# Side-chain changes in a nanobody designed against a Cohnella DUF2508 protein

The starting design was a nanobody of 125 residues that took up no well-defined position on its target, a DUF2508 domain-containing protein from Cohnella. All structures and binding effects described here were computed, and only experiment could confirm them.

The target sequence, possibly one domain of the protein, was: MPGKSERDQTAAKMAEIERLTDQIREAERECAVANYRFQMAVGADEVDYAIFAMEAAEKKLSMLLKKAKQLWNAHHEAHEENREVGP

The starting nanobody was: EVQLQASGGGFVQPGGSLRLSCAASGYTSSIQLIGWFRQAPGKEREFVSAILTGRSGTTYYADSVKGRFTISRDNSKNTVYLQMNSLRAEDTATYYCAPGTAILRILSGRDDDYWGQGTQVTVSS

Folding the sequences together gives this model.
């Protein structure tokens, strides 16, 4: 009975997309905060900390975007298997 | 809210090149990820490329354009570019730029009034 199993899988996929969307938006806010901290930093120690915080926030965002690309690729592969037109 | 405006489209023969520009209008200090998307008639809008606008400048590409397209930004401006080389007929589409989270809006089906104007790229003999 494929209809119910497909609905459960679709709901799980949509929940993952929503969770990832929220995580990416949070990571974007973290990047903005880190950039503000860098702009306001005074002295060598504060500047060094601000640079580290910026790099960490950007790395987190990069990791989340790799996950988003993986979801896109999986979605795209499913569409290509169902298509008959080129290219 | 920030408006991202794509421009630079045109007609080009297969194998040709075009450079698209994405310019911001309004307040842009909160946008950390800008992406390119495209839509051909009768097809779903698809992800093309994205760039982090912070310190790293990390870039991302759809597999279909990797090695042919290059996304970049102007260090002195809030402008992002898409250099498109070795263009093919299947690259024909309206191209849009948007915040990078738009990829997830497309996947969720919540992008129906999200997009601004795009720029037309037509690759034909």
């Amino acid at each position: 009975m494929p209809g119910k199993s497909e609905r459960d899988q679709t709901a799980a996929k949509m929940a993952e997309i929503e969770r990832l969307t929220d995580q990416i938006r949070e990571a974007e806010r973290e990047c903005a905060v880190a950039n503000y901290r860098f702009q306001m930093a005074v002295g060598a120690d504060e500047v060094d900390y601000a640079i580290f915080a910026m790099e960490a926030a950007e790395k987190k965002l990069s990791m989340l975007l790799k996950k988003a690309k993986q979801l896109w690729n999986a979605h795209h592969e499913a569409h290509e298997e169902n298509r008959e037109v080129g290219p | 809210e920030v408006q991202l405006q794509a421009s630079g489209g045109g007609f080009v023969q297969p194998g040709g090149s075009l450079r698209l520009s994405c310019a911001a209008s309004g307040y842009t200090s909160s946008i950390q990820l800008i992406g390119w998307f495209r839509q051909a008639p009768g097809k779903e809008r698809e992800f093309v490329s994205a760039i982090l606008t912070g310190r790293s400048g990390t870039t991302y590409y759809a597999d279909s354009v990797k090695g042919r397209f290059t996304i970049s930004r102007d260090n002195s401006k809030n402008t992002v570019y898409l250099q498109m080389n070795s263009l093919r007929a299947e690259d024909t589409a309206t191209y849009y730029c948007a915040p990078g989270t738009a990829i997830l809006r497309i996947l969720s089906g919540r992008d129906d009034d999200y997009w601004g104007q795009g720029t037309q790229v037509t690759v034909s003999s």

Residues were numbered sequentially along each chain, without an antibody numbering scheme. Every mutation was made in the nanobody, and each step was compared with the template, the best design up to that point.

## 1. I106L

I106, in CDR3, had no contacts that could be assigned with confidence. As a result of I106L, predicted affinity was neither gained nor lost. The nanobody still lacked a defined position, so exchanging one hydrophobic isomer for another apparently offered no new anchor. The template was unchanged.

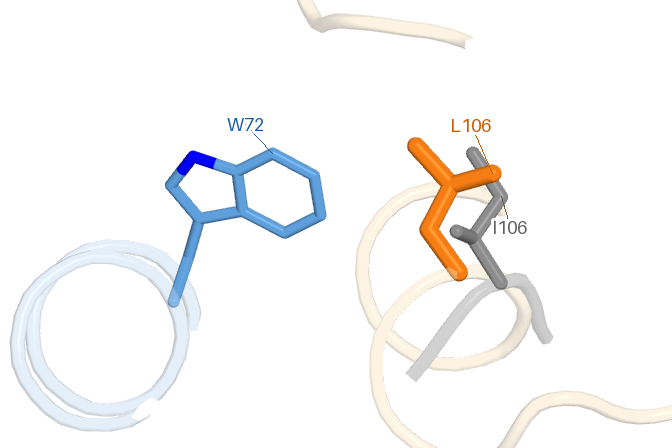
I106L near target W72, with the old side chain in gray, the new one in orange and the target in blue. Dashes in these pictures mark polar contacts in a single prediction; a bond that most other predictions lack is treated as absent in the text.

## 2. L33A+S56G+L104Q

This step shortened L33 in CDR1, removed the side chain of S56 in CDR2 and made L104 in CDR3 polar. None had reliable contacts beforehand. Following these mutations, the modelled complex was less stable, and they were dropped. Losing two leucines may have removed useful hydrophobic surface, but no settled arrangement emerged to support that explanation.

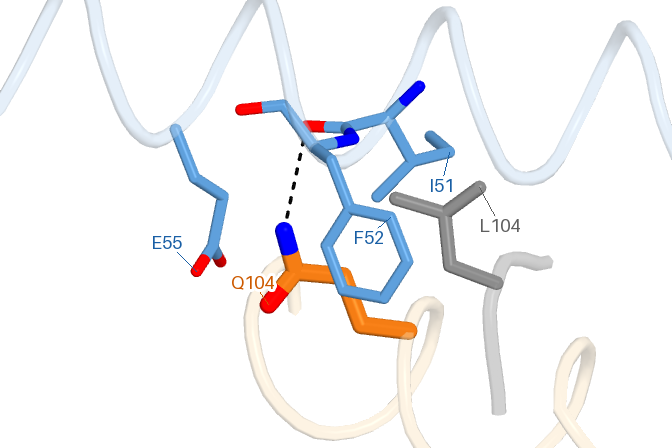
L104Q with target I51, F52 and E55, the old binder laid onto the new pose.

## 3. R55K+I103T+S108T

R55 in CDR2 and I103 and S108 in CDR3 likewise had no established partners. What R55K+I103T+S108T produced was weaker predicted binding. The placement remained uncertain, leaving no contacts to explain the decline, and the starting design stayed the template.

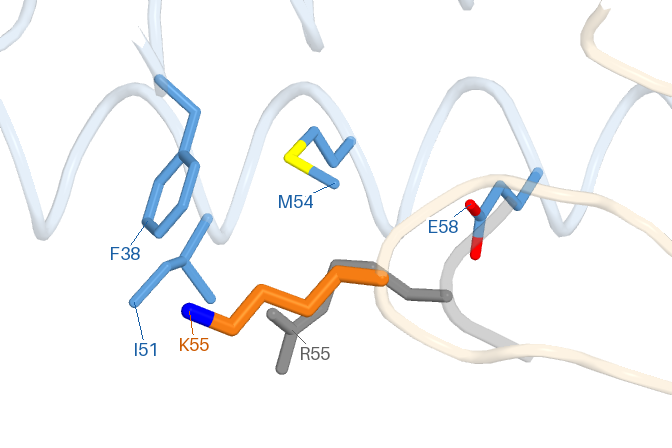
R55K with target F38, I51, M54 and E58.

## 4. R55Y

Here the positively charged R55, still without known contacts, became an aromatic residue. With R55Y, predicted binding held steady. Tyrosine at this position was not enough by itself to locate the nanobody on the target, and the variant was not adopted.

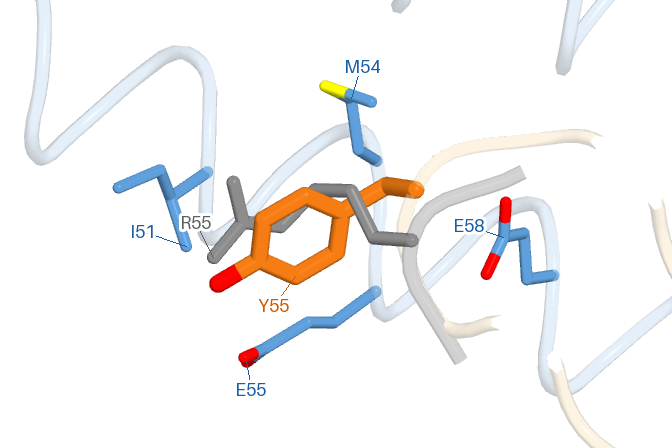
R55Y with target I51, M54, E55 and E58.

## 5. Q32F+R55Y+L107V

One residue changed in each loop: Q32 in CDR1, R55 in CDR2 and L107 in CDR3, none with a defined contact. The variant probably bound the target better, according to the prediction, and became the template.

The nanobody now settled against the target's helices. F32 packed against target E28, C31 and A32 and made a backbone hydrogen bond to E28. Y55 lay against target M54 and E55, with a backbone hydrogen bond to E58, while V107 met target I17, L71, W72 and H75. Nonpolar contacts at three separate places plausibly fixed the orientation. R55Y had been neutral alone, so the gain seemed to require at least one of the other mutations.

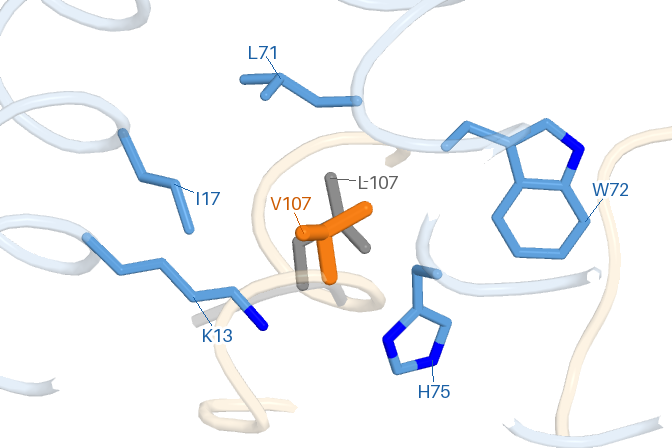
L107V with target K13, I17, L71, W72 and H75.

## 6. S30K+Y55A+L104I

In the new template, S30 of CDR1 only grazed target E28, Y55 contacted target M54, E55 and E58, and L104 packed against target L20, T21 and A68. As a result of S30K+Y55A+L104I, a great deal of predicted affinity was lost, along with the defined binding mode. Removing the ring at 55 and moving the branch point at 104 could each have disturbed packing, though their effects were not separable. The template was retained.

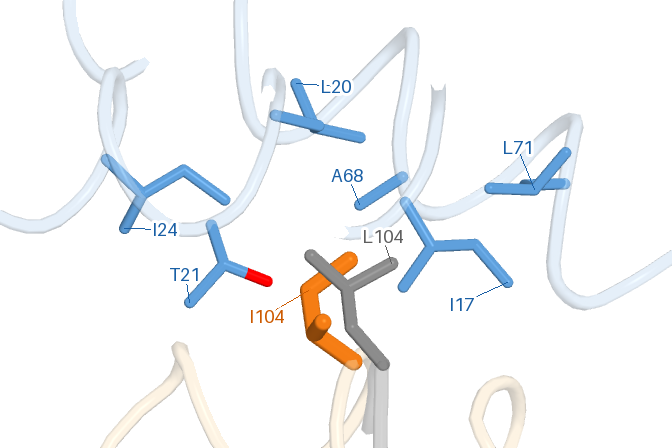
L104I with target I17, L20, T21, I24, A68 and L71.

## 7. F32D+L104M

F32 had rested on target E28, C31 and A32, and L104 on target L20, T21 and A68. Following F32D+L104M, the computed complex was less stable and its geometry uncertain, so neither mutation was kept. Aspartate would bring a negative charge near target E28 while giving up the ring's packing. Methionine preserved hydrophobicity, but its own effect remained unknown.

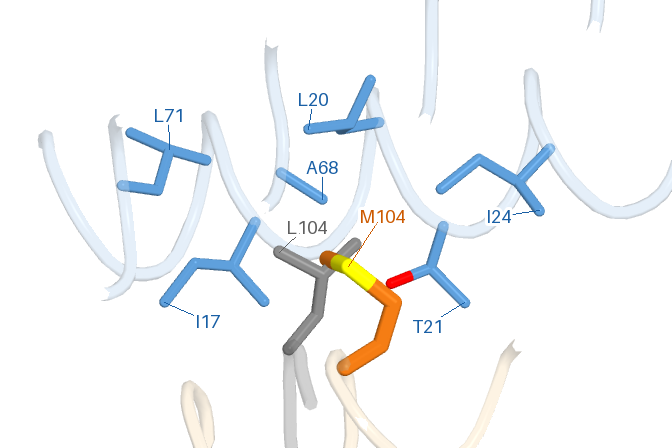
L104M with target I17, L20, T21, I24, A68 and L71.

## 8. L104S

This step changed only L104, the CDR3 residue lying against target L20, T21 and A68. What L104S produced was weaker predicted binding, with no dependable placement of the nanobody. A small polar serine probably could not cover the largely nonpolar patch that leucine had occupied. Leucine remained in the template.

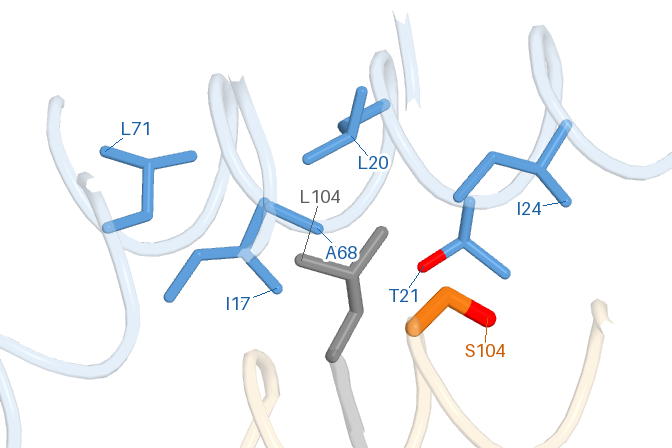
L104S with target I17, L20, T21, I24, A68 and L71.

## 9. F32Y+Y55F

A hydroxyl was added to F32, which touched target E28, C31 and A32, and removed from Y55, which packed on target M54 and E55. With F32Y+Y55F, predicted binding was about unchanged, and the template stood.

Y32 kept the backbone hydrogen bond to target E28 and the packing on C31 and A32. It no longer packed on E28, but reached target N35 and hydrogen-bonded to it. F55 reproduced the contacts of tyrosine. The rings therefore seemed to matter more than the hydroxyls, although opposing effects could have cancelled.

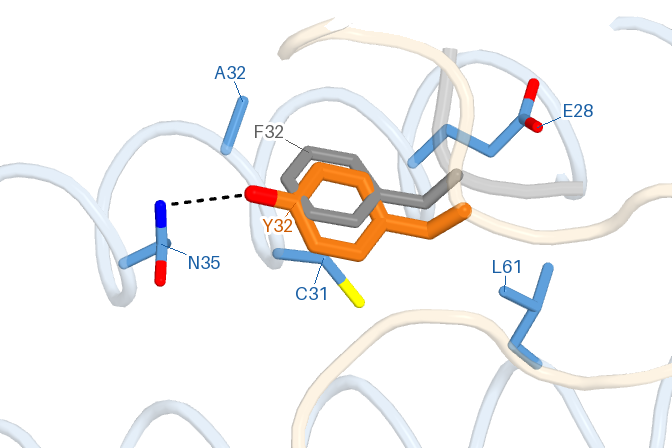
F32Y with target E28, C31, A32, N35 and L61.

## 10. L33F+Y55W+L104F

Three residues were enlarged: L33, which touched target L65; Y55, on target M54 and E55; and L104, on target L20, T21 and A68. The variant was predicted to bind worse, and it was set aside. No clear interface survived. At least one of the larger rings may have been too bulky for its site, suggesting that added hydrophobic surface helps only where it fits.

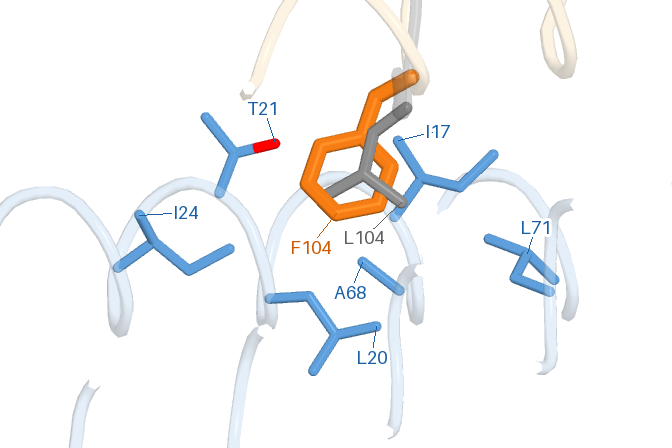
L104F with target I17, L20, T21, I24, A68 and L71.

## 11. L33G+G54L

This pair removed the side chain of L33, which packed on target L65, and added one to G54 in CDR2, which scarcely reached target E58. As a result of L33G+G54L, predicted affinity rose greatly, and the variant became the template.

G33 made no persistent target contact, whereas L54 packed against target C31, N35, M54 and E58 and formed a backbone hydrogen bond to E58. The wider interface also shifted. Nanobody F47 gained contact with target K69 and nanobody L52 with target S62. Nanobody Y60 exchanged target L65 for K66, and nanobody E46 left target W72. Leucine probably filled a vacant space, and glycine may have allowed the loops to reseat, but neither mutation was tested alone.

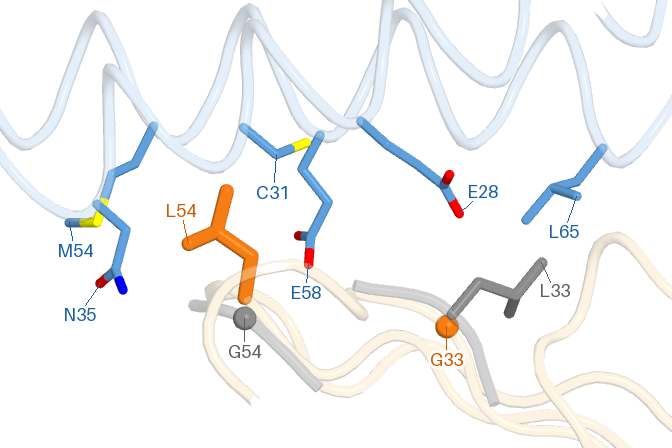
G54L and L33G with target E28, C31, N35, M54, E58 and L65.

## 12. S29H+I106W

Both residues made only marginal contacts, S29 of CDR1 with target A32 and I106 of CDR3 with target W72 and H75. Following S29H+I106W, the modelled complex was far less stable and no longer had a defined orientation. The slight original contacts did little to explain so large a loss, though one of the new rings may have crowded the interface or distorted its loop. Both mutations were discarded.

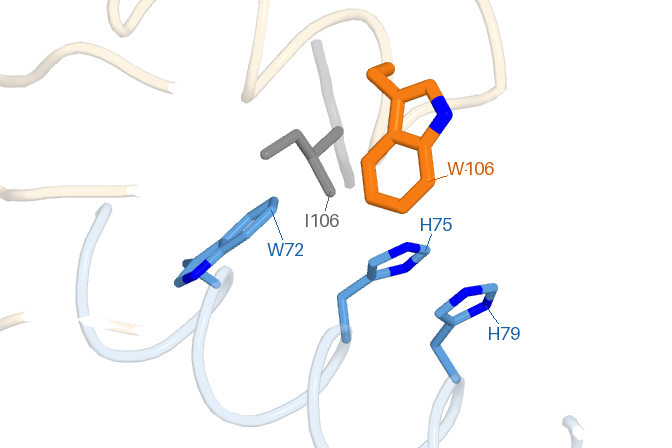
I106W with target W72, H75 and H79.

## 13. F32I

F32, packed against target E28, C31 and A32, was replaced by a branched aliphatic residue. What F32I produced was weaker predicted binding, and phenylalanine was kept.

I32 still touched target E28 and C31 but exchanged A32 for L61. Elsewhere, nanobody L54 lost its backbone hydrogen bond to target E58, and nanobody Y60 lost contact with target K66. Together with the apparent tolerance of tyrosine, this suggested that a flat ring at 32 helped seat the rest of the interface.

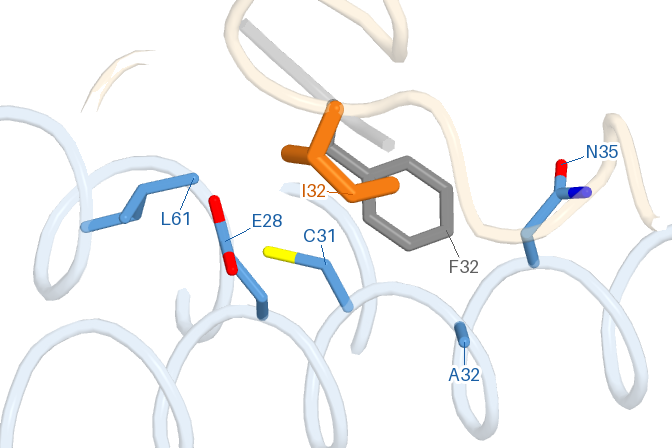
F32I with target E28, C31, A32, N35 and L61.

## 14. F32D+Y55N

Two aromatic residues became small and polar. F32 had covered target E28, C31 and A32, while Y55 packed on target I51, M54 and E55 and made a backbone hydrogen bond to E58. With F32D+Y55N, predicted binding weakened sharply, and the binding mode became uncertain. The likely causes were lost ring packing and repulsion between D32 and target E28, in unknown proportions. The template did not change.

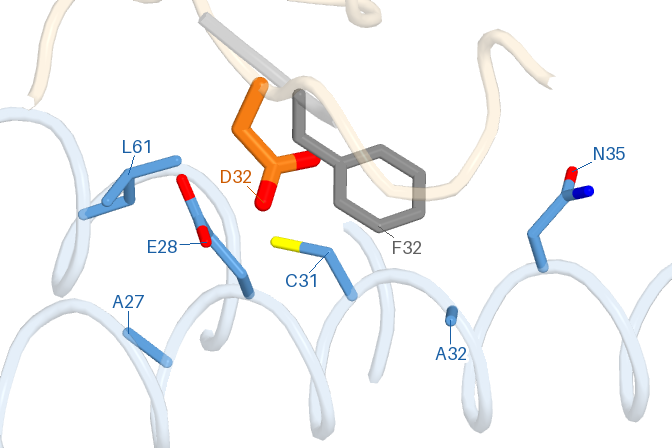
F32D with target A27, E28, C31, A32, N35 and L61.

## 15. L104P

L104 still contacted target L20, T21 and A68 when it was replaced by proline. The L104P variant was expected to bind far worse and was not carried forward. It had no reliable position on the target. Like serine, proline lacked the reach of leucine, and its constrained backbone may also have reshaped CDR3.

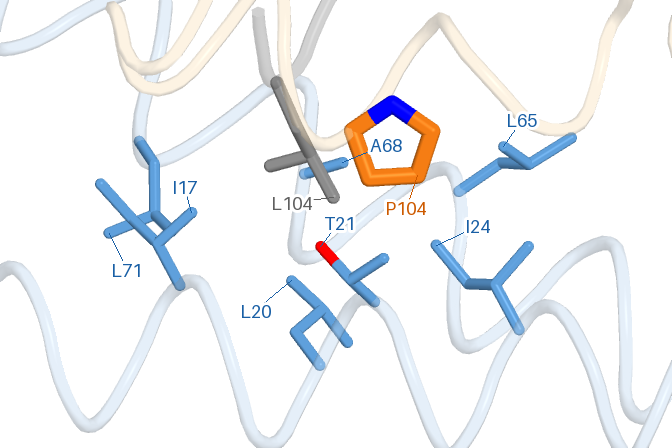
L104P with target I17, L20, T21, I24, L65, A68 and L71, the variant laid onto the earlier design's pose.

## 16. T101V

T101, in CDR3, packed against target I24, and valine replaced its hydroxyl with a methyl group. As a result of T101V, predicted affinity was gained, and the mutation was adopted. V101 retained I24 and added target T21, although nanobody F32 ceased to pack on target E28. A fully nonpolar side chain of nearly the same shape probably suited this surface better than a partly buried hydroxyl.

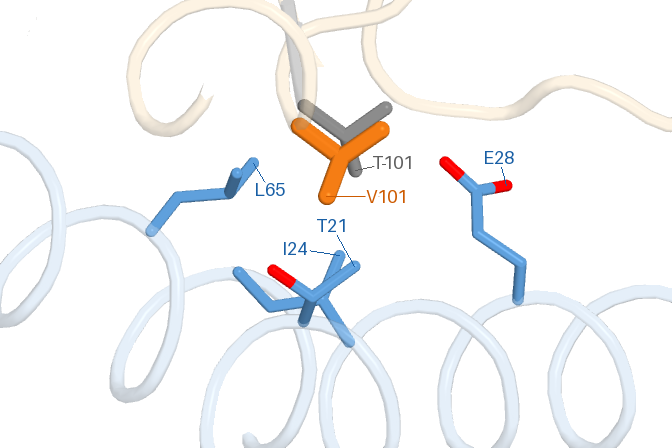
T101V with target T21, I24, E28 and L65.

## The best design and what the target favored

The best design was Q32F+L33G+G54L+R55Y+T101V+L107V. It was predicted to bind far better than the starting nanobody, through a well-defined interface.

Its sequence was: EVQLQASGGGFVQPGGSLRLSCAASGYTSSIFGIGWFRQAPGKEREFVSAILTLYSGTTYYADSVKGRFTISRDNSKNTVYLQMNSLRAEDTATYYCAPGVAILRIVSGRDDDYWGQGTQVTVSS

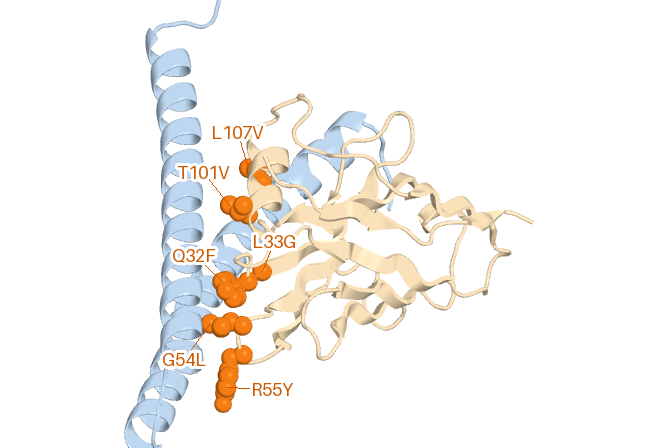
The whole final complex, with the target in pale blue, the nanobody in pale orange and side chains that differ from the start as orange spheres.

The predictions favored nonpolar side chains fitted closely to the target's helices. In CDR1, this meant an aromatic ring at 32 against target C31, A32 and N35. In CDR2, it meant leucine at 54, introduced together with glycine at 33, and tyrosine or probably phenylalanine at 55 over target I51, M54 and E55. Target E58 served as a polar anchor, hydrogen-bonding with nanobody L54, Y55 and S56.

In CDR3, the models favored medium-sized aliphatic residues: valine at 101 against target T21 and I24, leucine at 104 against target L20, T21 and A68, and valine at 107 against target I17, W72 and H75. Nanobody I103 and the framework residues E44, F47, Y60 and A62 extended the interface, which drew repeatedly on target W72, although their individual contributions were not tested.

The predictions argued most directly against isoleucine at 32 and serine or proline at 104. On the less certain evidence of combined mutations, they also disfavored a negative charge at 32, small side chains at 55, and larger rings at 29, 33, 55, 104 or 106.